# Fitting a nanobody to an HK97-gp10 tail component

How can a small protein grip a surface where greasy side chains lie among charged and polar ones? Covering hydrocarbon is favorable, but a polar group stripped of water needs a new partner. This site on the bacteriophage HK97-gp10 tail component from Streptacidiphilus poses both problems, with helices bearing leucine and isoleucine beside strands bearing arginine, threonine and tyrosine.

The target sequence is: MAFAYTFDLTRTEIEELLASASNFSGLFGGLKKKILASASARIAERNEGKVTVELSETGIRLTDDRGVRDMVWAKVHYVVERPGLWTTQDVEHGAAILPASAVPEEDRAALAEQLRAWVGGKYTVRDGGVGR

The starting binder, a 116-residue nanobody, is: QVQLVESGGGLVQPRGSLRLSCAASGFTDSIEFMSWYRQAPGKEREMVSTINIGDPSTNYSDSVKGRFTISRDNAKNTVYLHMNSLKPEDTAVYYCNAYNFFGFPWGQGTQVTVSS

All structures and binding effects here are computed, so experiments might disagree. Residues are numbered sequentially along each chain, without an antibody numbering scheme. Each step makes one or more replacements in the incumbent, the best binder so far.

## CDR1, CDR2 and the target's strands

The binder's Phe33, in CDR1, rests against target Tyr78, Val80 and Thr124. Which way does predicted affinity move with Phe33Pro?

Sharply downward, and the variant cannot be placed reliably on the target. Proline removes a broad ring and restricts the backbone, and either could explain the loss.

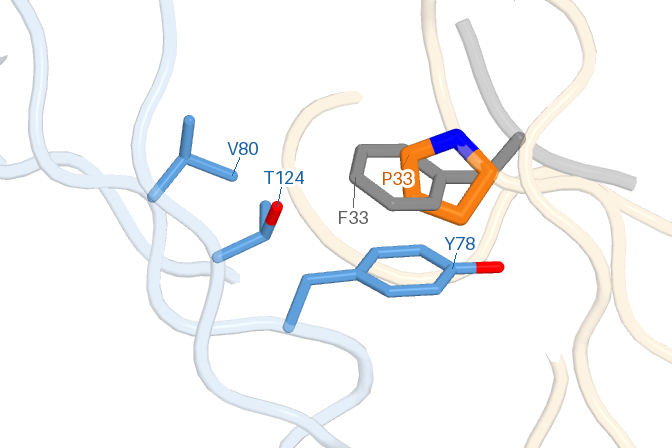
Phe33Pro overlaid on the earlier pose, with the old side chain gray, the new one orange, and target Tyr78, Val80 and Thr124 blue. Each close-up shows one of several predicted models, with close polar atoms joined by dashes; a bond that most other predictions lack is treated as absent in the text.

The binder's Thr50, in CDR2, touches target Tyr78. Does modelled binding survive Thr50Phe intact?

Yes, and it improves, making this variant the incumbent. Phe50 keeps Tyr78 and reaches target Gly121 and Lys122, while the binder's Met47 gains contact with target His77 and Tyr78. The larger ring probably fills space that threonine leaves open.

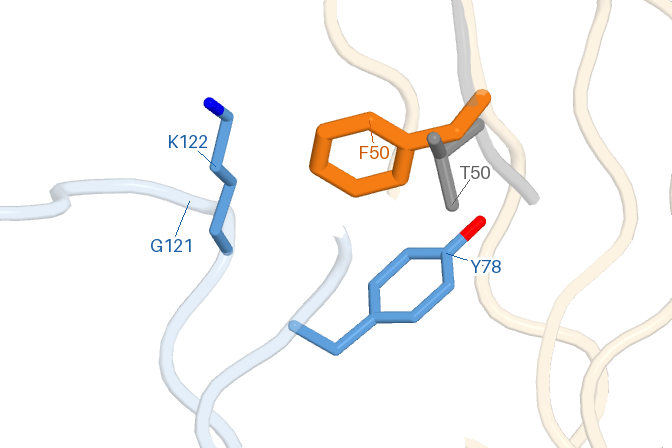
Thr50Phe beside target Tyr78, Gly121 and Lys122.

The binder's Glu32, in CDR1, forms a salt bridge with target Arg82 and lies against Arg126. Is the Glu32Ser variant expected to bind less or more avidly than the incumbent?

Far less avidly, with no dependable bound structure. Short, neutral serine presumably leaves the arginines without a countercharge.

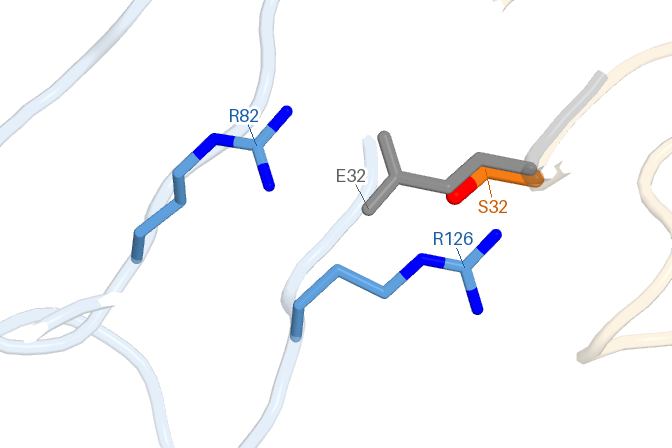
Glu32Ser overlaid on the earlier pose, with target Arg82 and Arg126.

Glu32 therefore stays beside those arginines, and Phe50 against target Tyr78, Gly121 and Lys122. What would you predict for target engagement after Glu32Asp/Phe50Leu?

Weaker engagement is predicted, and the pose is uncertain, so the pair is dropped. Aspartate keeps the charge with less reach, while leucine gives up the flat ring. This step alone cannot apportion the blame.

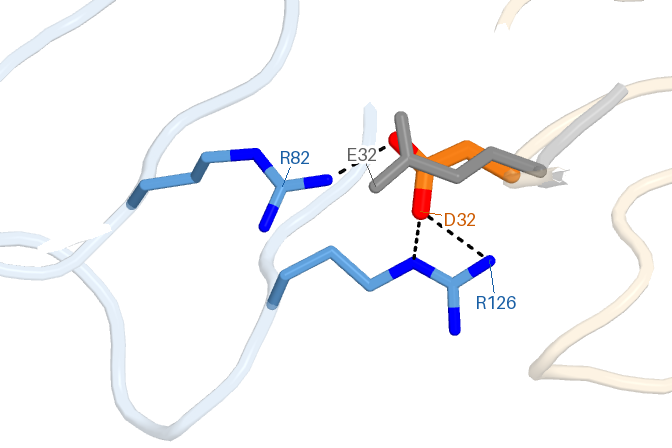
Glu32Asp near target Arg82 and Arg126.

The binder's Ser35, in CDR1, hydrogen-bonds to target Tyr78. Does computed binding rise after Ser35Trp?

No, it falls steeply, and no convincing complex emerges. Tryptophan removes the small hydroxyl and is probably too bulky to fit beside Tyr78.

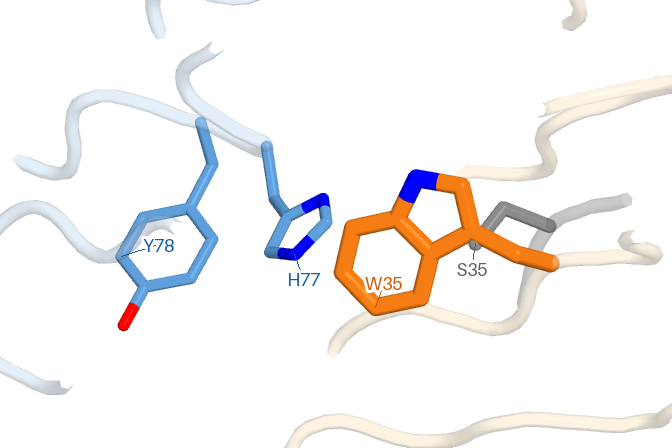
Ser35Trp beside target His77 and Tyr78.

In CDR1, Phe27 touches target Leu31, and Phe33 now covers target Tyr78 and Thr124. In which direction does Phe27Arg/Phe33Val send predicted affinity?

A long way down, leaving the binder's placement unresolved. One ring gives way to a charge and the other to a small branched group. Lost packing is a plausible cause, though neither replacement is isolated.

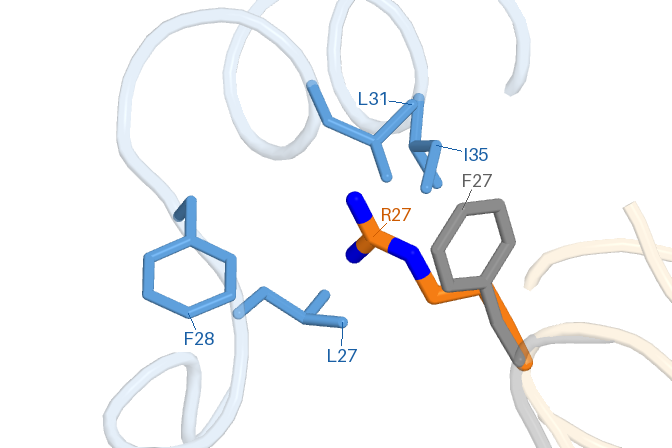
Phe27Arg overlaid on the earlier pose, with target Leu27, Phe28, Leu31 and Ile35.

## CDR3 across the strands and helices

The binder's Tyr99 lies against target Tyr78 and Gln89 and hydrogen-bonds to Arg82. Does predicted binding come through Tyr99Thr intact?

Yes, roughly unchanged, so the incumbent keeps its tyrosine. Thr99 retains only Tyr78, and the binder's Met47 loses its contact with that residue. The ring and its hydrogen bond appear dispensable in this setting.

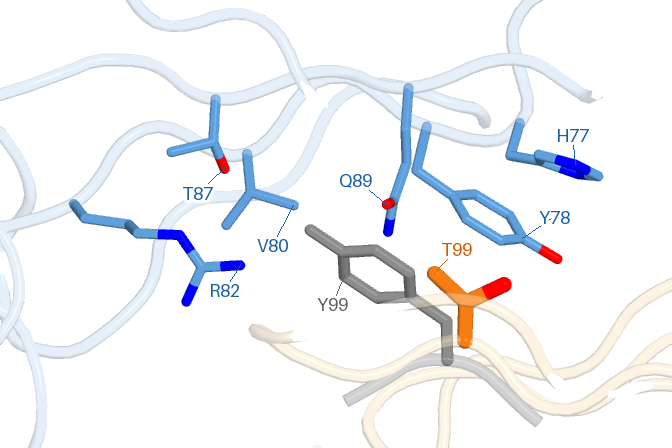
Tyr99Thr among target His77, Tyr78, Arg82 and Gln89.

The binder's Phe102 nestles among target Phe24, Ile35, Leu36 and Ala39, and its backbone hydrogen-bonds to Arg42. Is the Phe102Leu variant modelled as binding less or more avidly?

About equally avidly, and the replacement is not adopted. Leu102 keeps all those partners except Leu36, while the binder's Phe27 parts from target Leu31. Leucine seems to supply enough hydrophobic surface in this particular design.

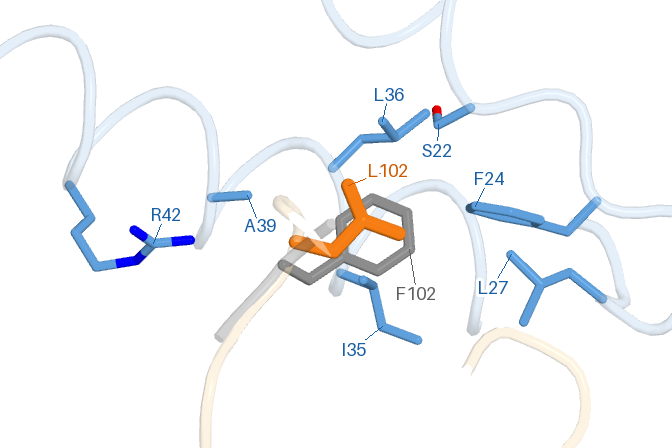
Phe102Leu among target Phe24, Ile35, Leu36, Ala39 and Arg42.

The incumbent's Tyr99 still meets target Tyr78, Gln89 and Arg82. What consequence would you predict for engagement with Tyr99Leu?

Much weaker engagement is predicted, without a trustworthy pose. Since threonine is tolerated, losing the ring cannot be the whole explanation. Leucine's shape, or its lack of a hydroxyl, may suit these polar neighbors poorly.

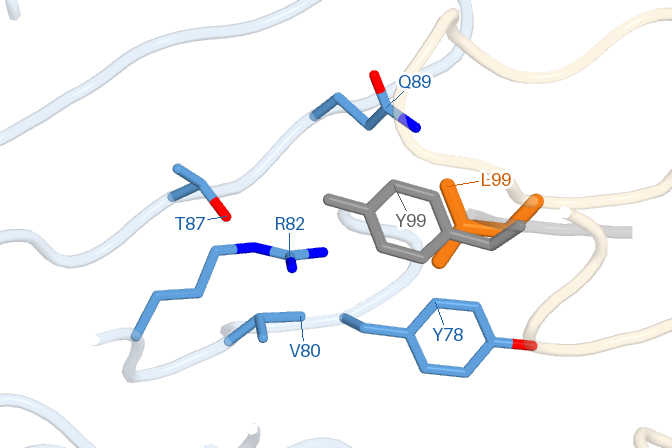
Tyr99Leu among target Tyr78, Val80, Arg82, Thr87 and Gln89.

## The arginine pair

In CDR1, Asp29 has no consistent target partner, while Glu32 pairs with target Arg82 and leans on Arg126. Does computed binding rise after Asp29Glu/Glu32Asp?

Yes, it rises, and both replacements join Phe50 in the incumbent. Asp32 forms salt bridges with both arginines and touches target Val80, whereas Glu29 only grazes target Gly26. Elsewhere, binder Phe33 and Met47 gain target Lys122, and binder Phe27 trades target Leu31 for Phe24. Framework contacts with target His77 and Lys75 disappear.

The shorter acid may fit the arginine pair better, although the gain belongs to both replacements together. It also suggests that leucine at position 50 is the likelier liability in Glu32Asp/Phe50Leu.

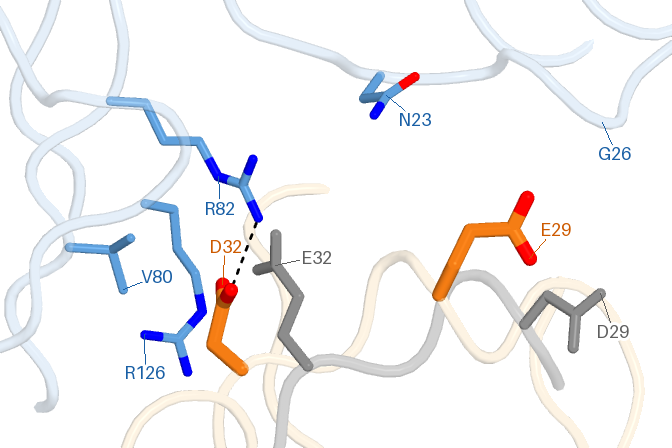
Asp29Glu/Glu32Asp with target Asn23, Gly26, Val80, Arg82 and Arg126.

## The hydrophobic helical patch

The binder's Phe102 now touches target Phe24, Ile35 and Ala39, with its backbone still bonded to Arg42. Which way does predicted affinity move with Phe102Leu in this incumbent?

Steeply downward, even though leucine keeps the same partners. Nearby, binder Asn100 loses a backbone hydrogen bond to target Gln89 and binder Phe104 leaves target Val91, but contacts form with target Ala21, His77 and Thr87. These exchanges do not clearly explain the drop. A replacement that is neutral in one design can be costly in a close relative.

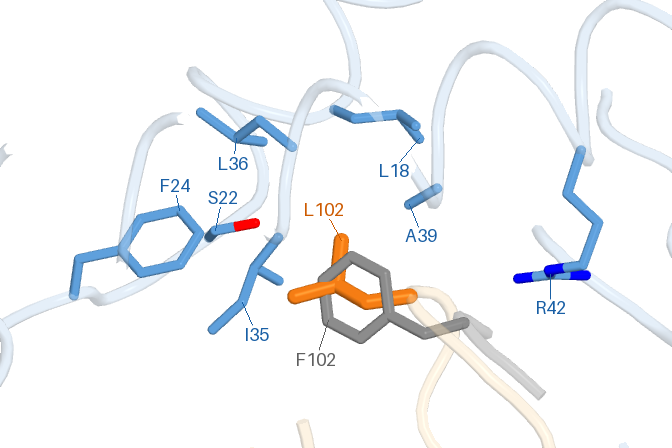
Phe102Leu with target Phe24, Ile35, Ala39 and Arg42.

With Phe102 still on that patch, the binder's Phe104 rests on target Gln89 and Val91. Does modelled binding survive Phe102Val/Phe104Ile intact?

No, it weakens greatly, and the bound arrangement is unclear. Both new side chains are hydrophobic, but they are smaller and branch near the backbone, which may spoil the packing or the shape of CDR3.

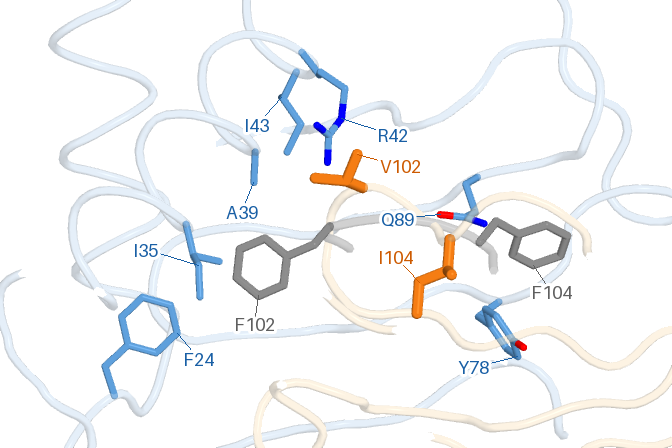
Phe102Val/Phe104Ile among target Phe24, Ile35, Ala39, Tyr78 and Gln89.

The binder's Phe50 spans target Tyr78, Gly121 and Lys122, while Phe102 meets target Phe24, Ile35 and Ala39. Should we expect Phe50Pro/Phe102Leu to bind less or more avidly than the incumbent?

Far less avidly, by prediction, and no reliable pose is found. Phe102Leu alone is already costly here. Proline may add to the damage by removing a ring and distorting the backbone, but its share is unknown.

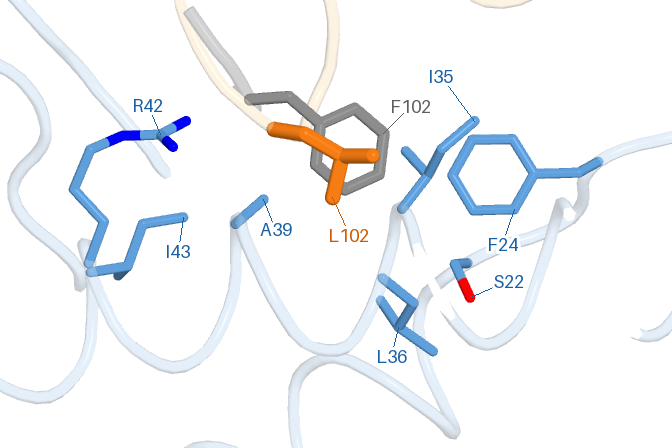
Phe102Leu near target Phe24, Ile35, Ala39, Arg42 and Ile43.

## Around the target's Arg126

The binder's Gly54, in CDR2, makes no lasting contact with the target. What do you predict for engagement after Gly54Ile?

Stronger engagement is predicted, and Ile54 enters the incumbent. It settles against target Thr124 and Arg126. Binder Glu29 also gains a backbone hydrogen bond to Arg126, although binder Phe104 loses target Val91. The added side chain probably helps by covering strand surface that glycine cannot reach.

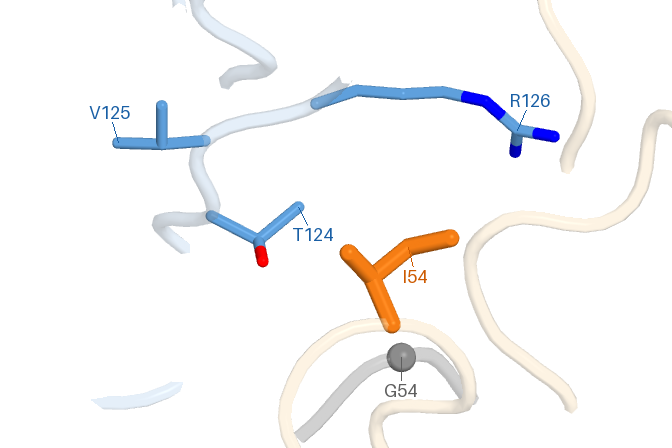
Gly54Ile beside target Thr124, Val125 and Arg126.

In CDR1, Ser30 just brushes target Arg126, while Asp32 touches target Val80 and bridges Arg82 and Arg126. Does computed binding rise after Ser30Ile/Asp32Thr?

No, it falls heavily, with no credible placement of the binder. As with Glu32Ser, losing the negative charge is a likely cause, though Ile30 could contribute.

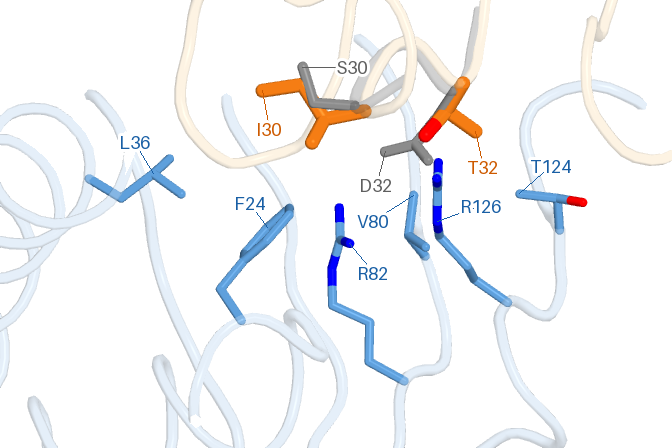
Ser30Ile/Asp32Thr overlaid on the earlier pose, with target Phe24, Val80, Arg82 and Arg126.

## The tip of CDR3

The binder's Gly103 makes only glancing contact with target Gln89. Where does predicted affinity go with Gly103Arg?

Far downward. Arg103 reaches target Ile35, but binder Glu29 and Ile31 lose their backbone hydrogen bonds to target Arg126, and binder Phe27 leaves target Phe24. New contacts from binder Ser30 to target Arg126 and binder Tyr37 to target His77 apparently fail to compensate. A bulky cation in place of flexible glycine may shift the binder enough to unsettle CDR1.

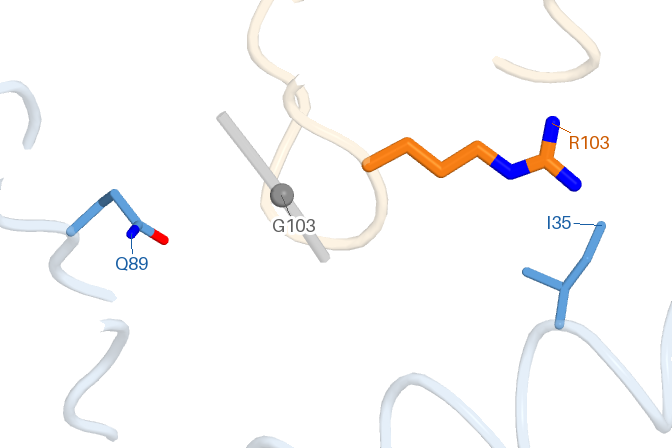
Gly103Arg with target Ile35 and Gln89.

The binder's Pro56, in CDR2, has no regular target partner, while its Phe101 sits among target Leu18, Ser22, Arg82 and Thr87. Does modelled binding survive Pro56Gly/Phe101Tyr intact?

Yes, and it improves, so both replacements are kept. Tyr101 presses against target Leu18, Leu36, Ile43 and Arg82 and hydrogen-bonds to Ser22 and Ser40. Gly56 gains no stable contact, and binder Ile54 loses target Thr124. Tyrosine plausibly satisfies the serines within an otherwise largely greasy pocket, but added CDR2 flexibility from glycine could also matter.

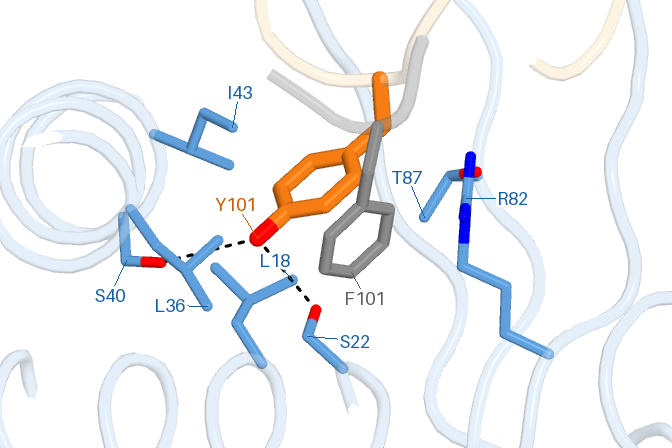
Phe101Tyr among target Leu18, Ser22, Leu36, Ser40, Ile43 and Arg82.

## The whole interface

The best design overall carries Asp29Glu/Glu32Asp/Thr50Phe/Gly54Ile/Pro56Gly/Phe101Tyr. It is predicted to bind far better than the starting nanobody, and its interface is modelled with confidence.

Its sequence is: QVQLVESGGGLVQPRGSLRLSCAASGFTESIDFMSWYRQAPGKEREMVSFINIIDGSTNYSDSVKGRFTISRDNAKNTVYLHMNSLKPEDTAVYYCNAYNYFGFPWGQGTQVTVSS

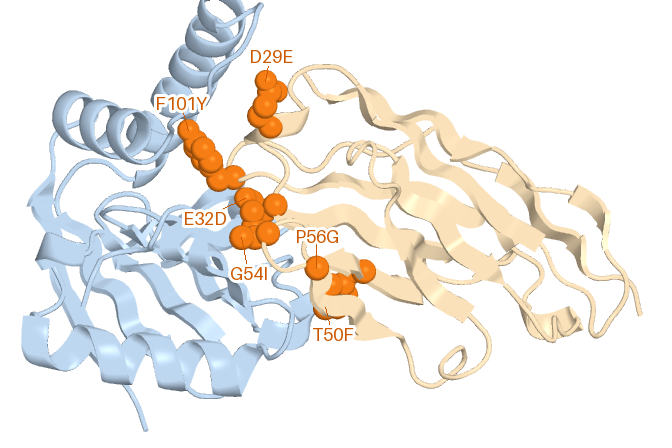
The final complex, with the target pale blue, the binder pale orange, and side chains that differ from the start as orange spheres.

On the target's strands, the predictions favor an acid at binder position 32 facing Arg82 and Arg126, best as aspartate accompanied by Glu29. They favor aromatic rings at binder positions 33 and 50 around target Tyr78, a small serine at 35, and isoleucine at 54 against target Arg126.

Toward the helices, they favor binder Tyr101, tested only together with Gly56, which offers both a ring and a hydrogen-bonding tip. Phenylalanine is the safest choice tried at 102, since tolerance of leucine depends on the rest of the design. Position 99 accepts tyrosine or threonine, both bearing hydroxyls.

The predictions argue against neutralizing position 32, and against proline at 33, tryptophan at 35, leucine at 99 or arginine at 103. Paired replacements that remove the rings at 27, 50 or 104 also fare poorly, so those are best retained.